Client: What surface does this nanobody cover on its target, a bacterial ferredoxin?

Target: MLRQGTGRVADVPSPPPKEPLMHQLSSEMQACIRSCLDCYQHCQHMALTTCLEKGGDHVAPDHFRLMIDCAEACRAAAALMINHSPYHAEFCRLCAQICRDCAASCEELDGMEACVRACRQCAQACEAMAASP

Starting nanobody: QVQLVETGGGSVQAGDSLTLSCAASERVKGIREVGWYRQVPGKEREPVAALRIAYSRTNYADSVEGRFTISRDNAKNTMYLRMSSLKPEDTAVYYCAAIRSRYSGDATTYWGQGTQVTVSS

Predicted structure:
Amino acid sequence: MLRQGTGRVADVPSPPPKEPLMHQLSSEMQACIRSCLDCYQHCQHMALTTCLEKGGDHVAPDHFRLMIDCAEACRAAAALMINHSPYHAEFCRLCAQICRDCAASCEELDGMEACVRACRQCAQACEAMAASP
Amino acid sequence: QVQLVETGGGSVQAGDSLTLSCAASERVKGIREVGWYRQVPGKEREPVAALRIAYSRTNYADSVEGRFTISRDNAKNTMYLRMSSLKPEDTAVYYCAAIRSRYSGDATTYWGQGTQVTVSS
């Protein structure tokens, strides 16, 4: 028969284990991941909708390629942070550079304000992540 | 009408540093490249440095590479030329330029009025 951890000396039991120790993402890293995913979504979505629909300068080869590059960089930075990769800080440094370039290019175009804001927010978060090795 | 205005010129000694600034009177959209040119009396205006906005790609004249740096503050709509290790042969009037290019349209170049840089030996 199980004693079920009761008995008359159970009045000073060891506390039950807390939930298993898990690798938790810090609140700072979670915010950076969210900023990267938001920027990925804006860059890819706006490139393939707003930019394609507007044409002209919105589909200039250097600008359009940069938006796609920025989307890929942001997705990869988020993945490396989620993975607990030791490469995440270095990749965030590159991602921040690409996001700043993309924001500057988008600033020259009408209707890209959401992408500019997302890229700047992501660049700032990634710079902070890169500075905290 | 958009006006580009250079500031920061002046007289310095060989080896000194100087930073030129170029500001636009109002925001101009569609700028794809910004740059600095210089002109010595009796010679044609020559390119010194250029910055393509996409990817922030820079190019420099051979005579200034490693000594000059072009940059742009997008928030202030201002570009800069940081000049270090100045030599007497850098003496010239420096002009900033902003190149408006449309993918399917004609390019337009906006020019500043120039600022003198004089480097004494």

Consultant: A mostly helical patch rich in aspartate and glutamate, plus some loop residues. The binder's CDR1 meets target E107, E108 and D110, CDR2 lies against D62, R65, L66, D69, D101 and A104, and CDR3 reaches D57. Numbering is sequential along each chain, with no antibody scheme. Every structure and effect on binding here is computed rather than measured.

Client: What would you expect from K29->R + Y55->F in the binder?

Consultant: Much weaker predicted binding, with no reliable pose. K29 forms a salt bridge with target D110, while Y55 rests on target R65 and L66 and hydrogen-bonds to D69 and the L66 backbone. Arginine keeps the charge but phenylalanine lacks the hydroxyl, so I suspect the latter.

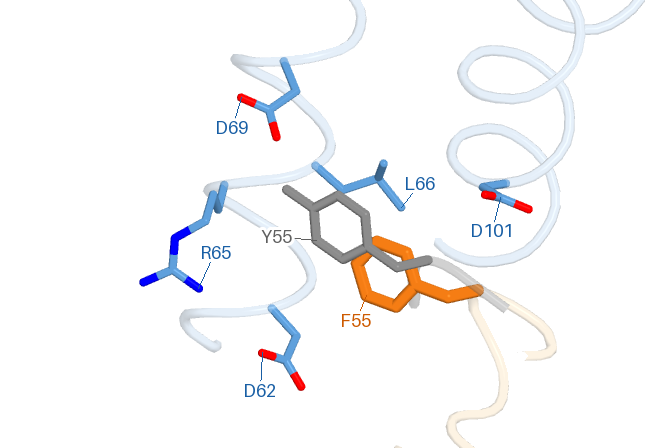
Y55->F near target R65, L66 and D69, with the old side chain gray, the new one orange and target residues blue. Dashes in these pictures mark polar contacts in a single prediction; the text counts only contacts that most of the models share.

Client: Would R52->K + A54->V + Y55->S + Y103->F leave binding unaffected?

Consultant: No, predicted binding drops sharply. R52 pairs with target D62, A54 sits against it, and Y103 lies along target G56, D57, A60 and P61. Serine gives up the ring at 55 and valine may crowd D62, but the effects can't be separated.

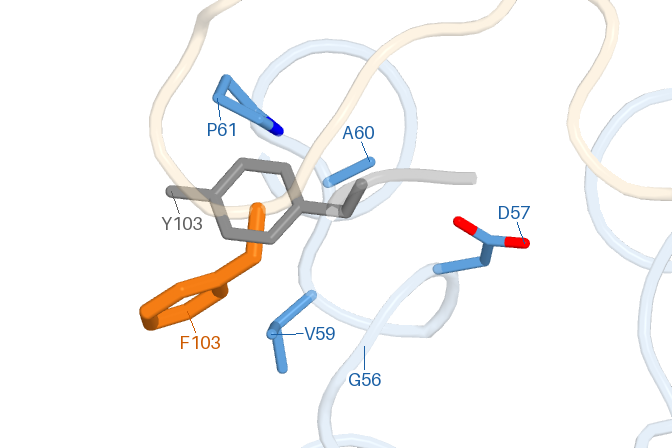
Y103->F beside target G56, D57, A60 and P61.

Client: Would R32->P + R52->K + Y55->W + Y103->R loosen the hold?

Consultant: Yes, greatly, in the prediction. R32 only grazes the target, but proline could distort CDR1. Lysine shortens the reach toward target D62, and tryptophan, though aromatic, can't reproduce tyrosine's hydrogen-bonding geometry.

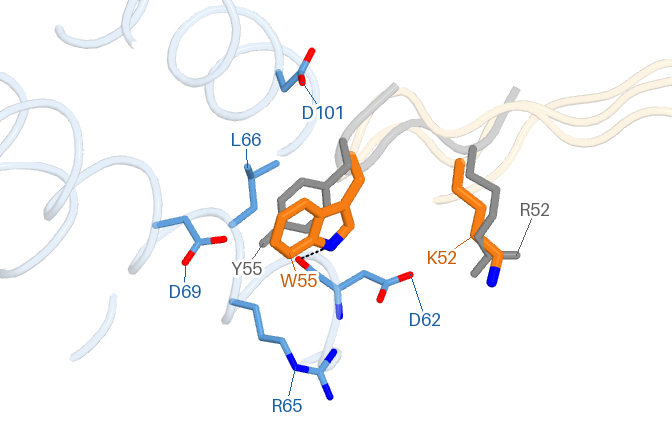
Y55->W + R52->K near target D62, R65, L66 and D69.

Client: Is K29->R + A54->I + R102->Y stronger or weaker than the incumbent, our best design so far?

Consultant: Far weaker, as modelled. Branched isoleucine may not fit where A54 meets target D62, and replacing R102 removes a positive charge near target D57. Without a dependable pose, both remain guesses.

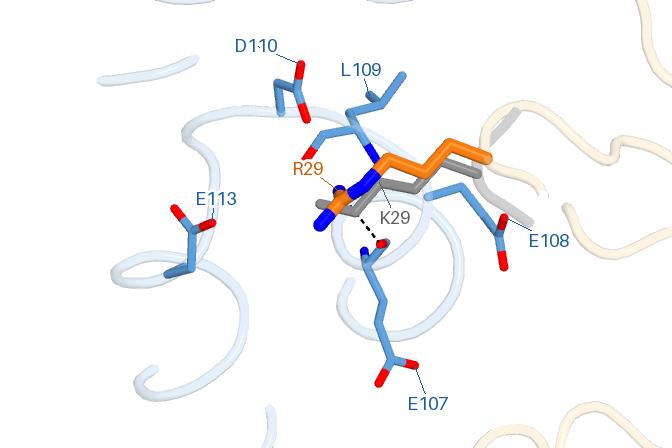
K29->R near target E108, L109 and D110.

Client: Is binding preserved with Y55->F + S56->K?

Consultant: No, it's predicted to fall steeply. The hydroxyl at 55 goes again, along with the serine that hydrogen-bonds to target D101. Lysine complements that aspartate's charge but may be too long for the space.

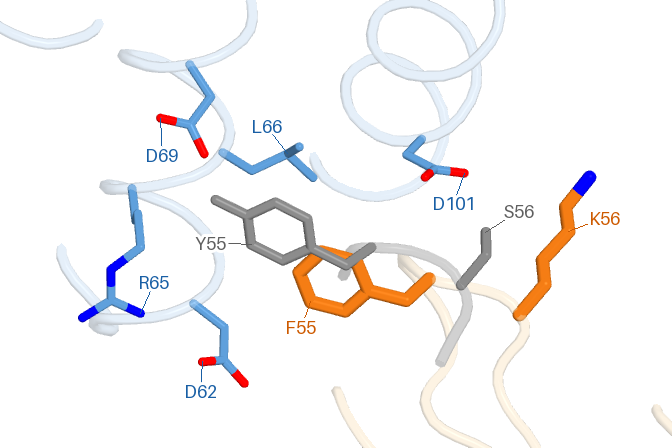
Y55->F + S56->K near target L66, D69 and D101.

Client: I'm thinking about R27->S + R32->E + Y55->G + S101->Y. Worth it?

Consultant: Probably not; a large loss is predicted. Serine can't keep R27's salt bridge to target E108, and glycine removes the whole side chain at 55. Glutamate at 32 also brings negative charge toward target D57 and D62, which may repel it.

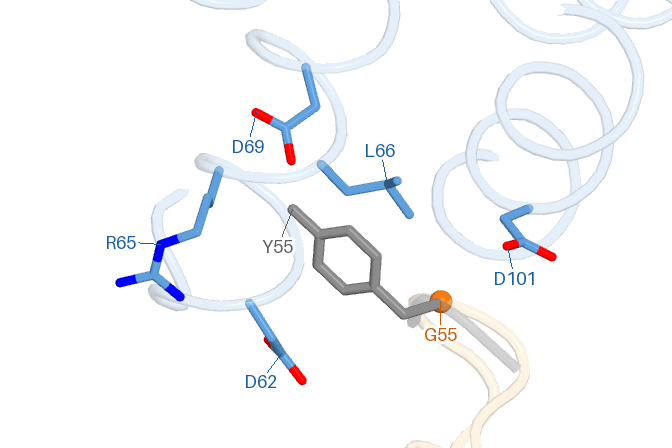
Y55->G, overlaid on the incumbent's pose, near target R65, L66 and D69.

Client: What would you expect from R32->H + S56->K?

Consultant: Weaker computed binding, though the drop is smaller than the others so far. The pose is again uncertain. Histidine gives up most of the charge at a marginal contact, while losing serine's bond to target D101 may matter more.

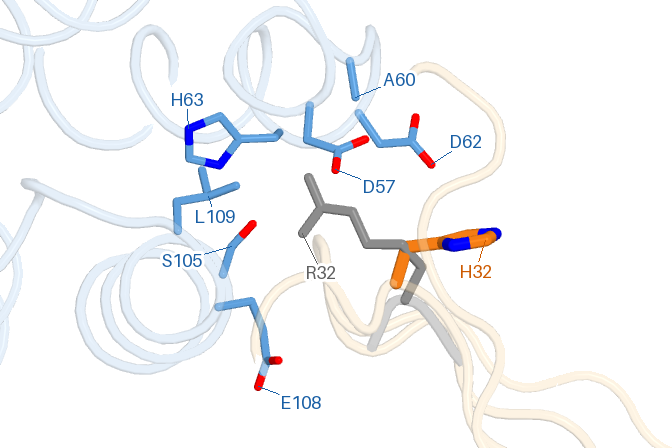
R32->H near target D57, D62 and H63.

Client: Would I53->V + Y55->E + S56->L leave binding unaffected?

Consultant: No, modelled binding falls a long way. Valine shortens the side chain touching target A104, glutamate puts an acid near target D69, and leucine offers target D101 no side-chain hydrogen bond. Any of these could contribute.

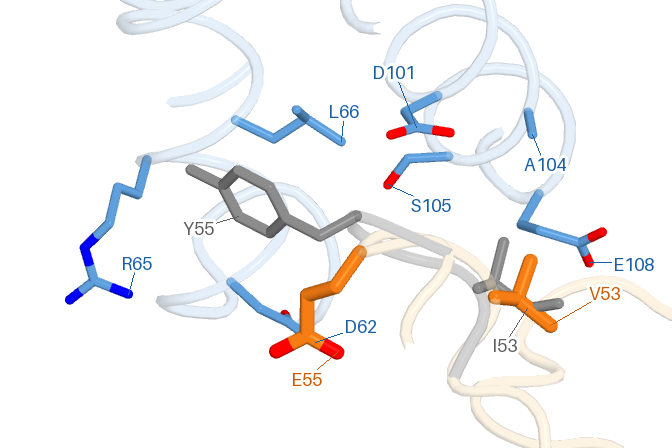
Y55->E + I53->V, overlaid on the incumbent's pose, near target R65, L66 and A104.

Client: Would V28->I + Y55->T + R102->Q + Y103->N loosen the hold?

Consultant: Yes, it's expected to loosen considerably. V28 and R102 hardly meet the target, but both tyrosines lie against it. Their smaller replacements probably can't cover the same surface, and threonine's hydroxyl would likely fall short of target D69.

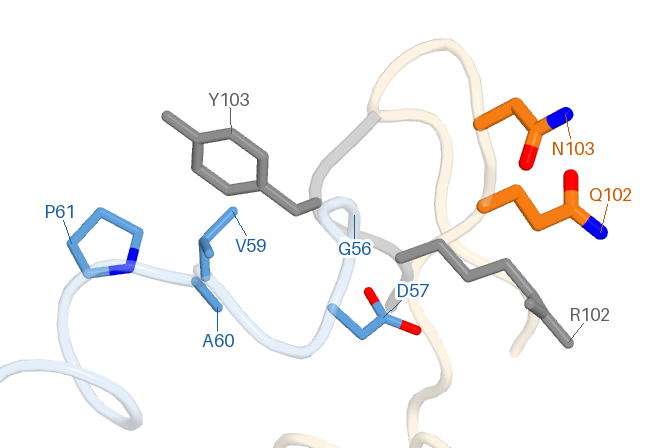
Y103->N + R102->Q, overlaid on the incumbent's pose, near target G56, D57 and P61.

Client: Is R32->Y + S104->G stronger or weaker than the incumbent?

Consultant: Neither; it's predicted to be about on par. Tyrosine loses R32's glancing contacts, and binder position 104 makes no lasting contact either way. The arginine seems dispensable, but the starting design remains the incumbent.

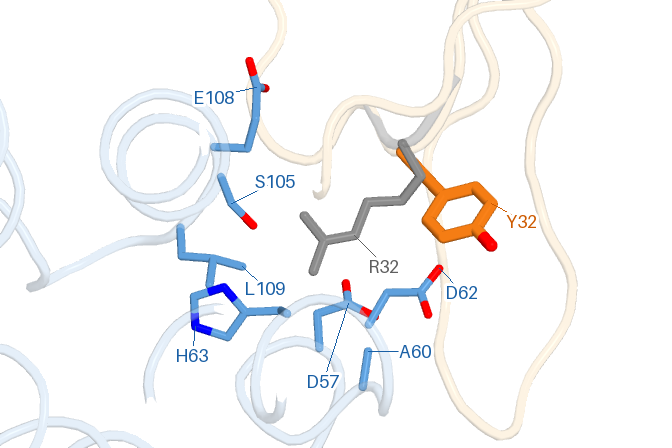
R32->Y near target D57, D62 and H63.

Client: Is binding preserved with K29->R + G30->H + I31->V + A54->G?

Consultant: Preserved and improved, by prediction, so this becomes the incumbent. R29 keeps the salt bridge to target D110 and adds a hydrogen bond to the L109 backbone. H30 supplies a side chain where glycine had none, hydrogen-bonding to target D57 and nestling against L109. The backbones at 30 and 31 still bond to target E108.

G54 gives up alanine's contact with target D62, which Y55 now touches. Meanwhile, R27 loses its salt bridge to target E108, and S56 its bond to target D101. Histidine's new contacts are an attractive explanation, but no swap is isolated. Evidently R29 is tolerated, at least in this company.

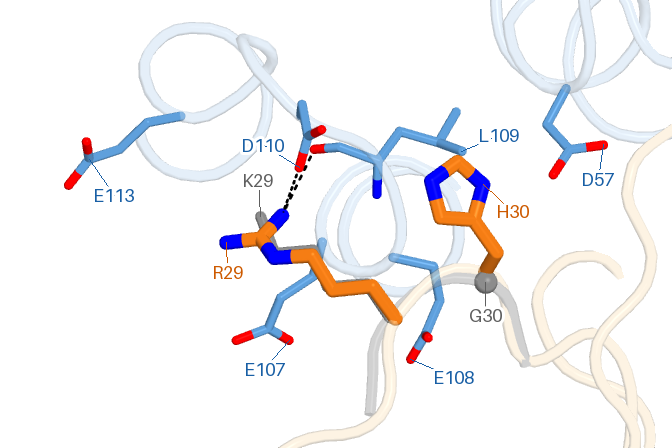
K29->R + G30->H near target D57, E108, L109 and D110.

Client: I'm thinking about R29->K + H30->Q + G54->A + Y55->V on that incumbent. Worth it?

Consultant: Probably not; predicted binding falls heavily. K29 and A54 are returns to the starting residues, so I'd look to the other swaps. Glutamine lacks the ring that fits against target D57 and L109, and valine can't replace Y55's reach or hydroxyl.

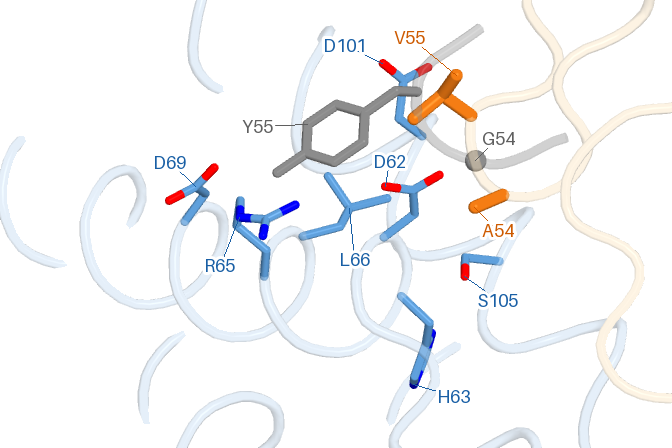
Y55->V + G54->A near target D62, R65, L66 and D69.

Client: What would you expect from H30->Y + I53->F?

Consultant: Far weaker predicted binding, with no convincing pose. H30 fits against target D57 and L109, and I53 now leans on target E108. Larger rings at both sites could crowd E108 and disturb its bonds to the CDR1 backbone.

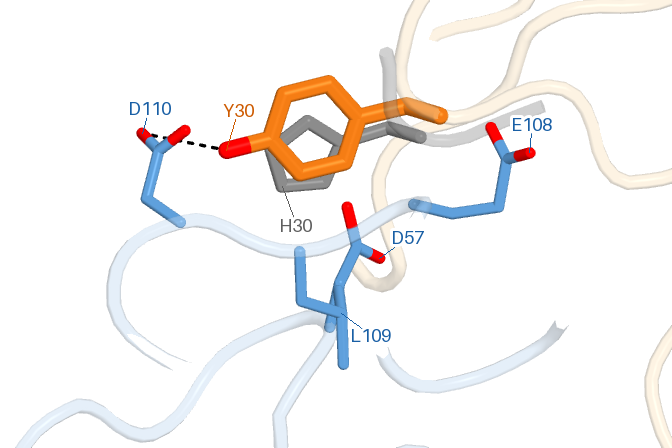
H30->Y near target D57, E108 and L109.

Client: Would R29->S + R52->N + Y103->R + S104->D leave binding unaffected?

Consultant: No, a major drop is computed. Serine and asparagine can't form the salt bridges to target D110 and D62, and arginine replaces the ring lying on target A60 and P61. The new aspartate may also be unwelcome near target D57.

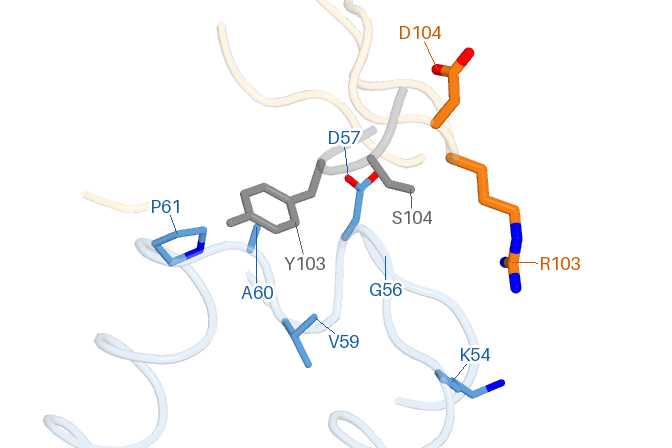
Y103->R + S104->D, overlaid on the incumbent's pose, near target G56, D57 and P61.

Client: Would S101->G + T108->S loosen the hold?

Consultant: No, the predicted hold tightens, and both swaps carry forward. Binder position 101 just brushes target D57 before and after, and binder position 108 makes no stable contact. The contacts don't explain the gain, though smaller residues might help CDR3 settle.

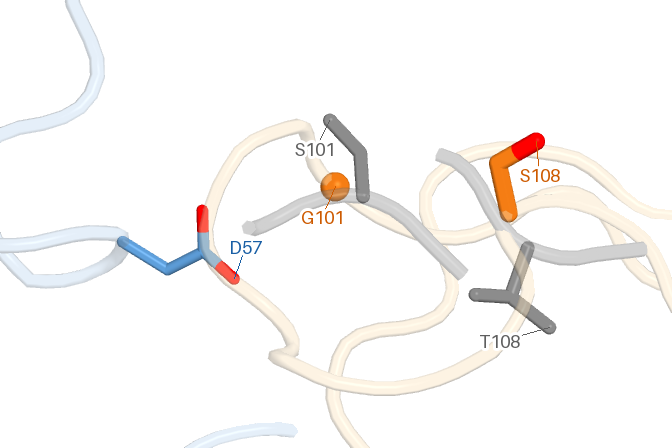
S101->G + T108->S, with target D57 shown.

Client: Is R27->F + Y55->F stronger or weaker than the incumbent?

Consultant: Much weaker, as predicted. Phenylalanine has no side-chain donor to replace R27's hydrogen bond to the target's E107 backbone. At 55 it keeps the ring but again lacks a hydroxyl to offer target D69.

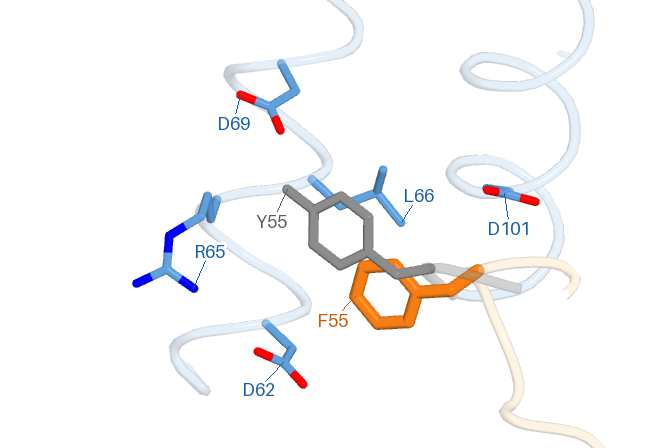
Y55->F, overlaid on the incumbent's pose, near target R65, L66 and D69.

Client: Is binding preserved with V28->I + V34->I + D106->G?

Consultant: Preserved and improved in the model, making this the incumbent. Position 28 still only skims target E108, and 34 and 106 make no persistent contact, but R102 gains a backbone hydrogen bond to target D57. Removing an aspartate might ease repulsion or let CDR3 shift, though the isoleucines could also contribute.

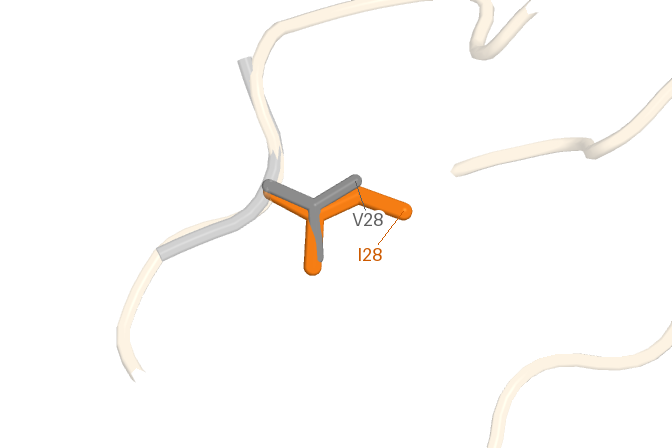
V28->I, with no target residue close enough to be drawn.

Client: Which design is best overall?

Consultant: That one, with a confidently modelled interface and far better predicted binding than the start. It carries V28->I + K29->R + G30->H + I31->V + V34->I + A54->G + S101->G + D106->G + T108->S.

Final nanobody: QVQLVETGGGSVQAGDSLTLSCAASERIRHVREIGWYRQVPGKEREPVAALRIGYSRTNYADSVEGRFTISRDNAKNTMYLRMSSLKPEDTAVYYCAAIRGRYSGGASTYWGQGTQVTVSS

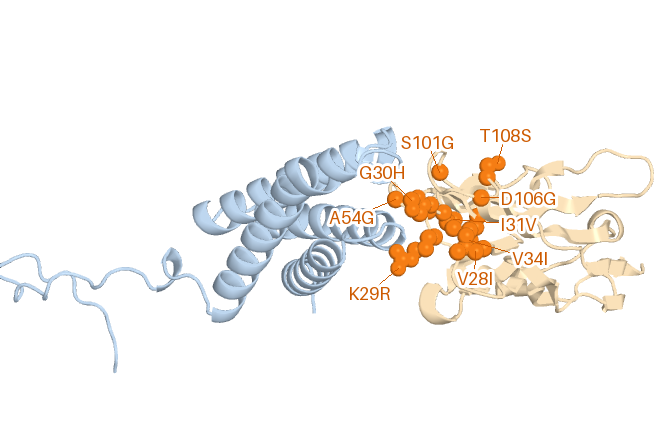
The final complex, with the target pale blue, the binder pale orange and side chains that differ from the start as orange spheres.

Client: So what does this target want from a binder?

Consultant: The predictions favor hydrogen-bond donors and positive charges placed against its acids. In CDR1, that means R27 at the target's E107 backbone, R29 at D110, H30 against D57 and L109, and backbone bonds from 30 and 31 to E108. Framework R72 and N74 also engage target E108 and E107.

In CDR2, they favor tyrosine at 55, whose ring and hydroxyl suit target R65, L66 and D69. Every design replacing it fares far worse, although it is never swapped alone. Around it, they favor aliphatic I53 against target A104 and small residues at 54 and 56. In CDR3, the backbone of 102 through 104 bonds to target D57, with Y103 against target G56 and glycines nearby at 101 and 106.

Judging from combined swaps, the predictions argue against extra bulk at 53, 54 or 56, replacing H30 or Y103, and adding acids that face this already acidic surface.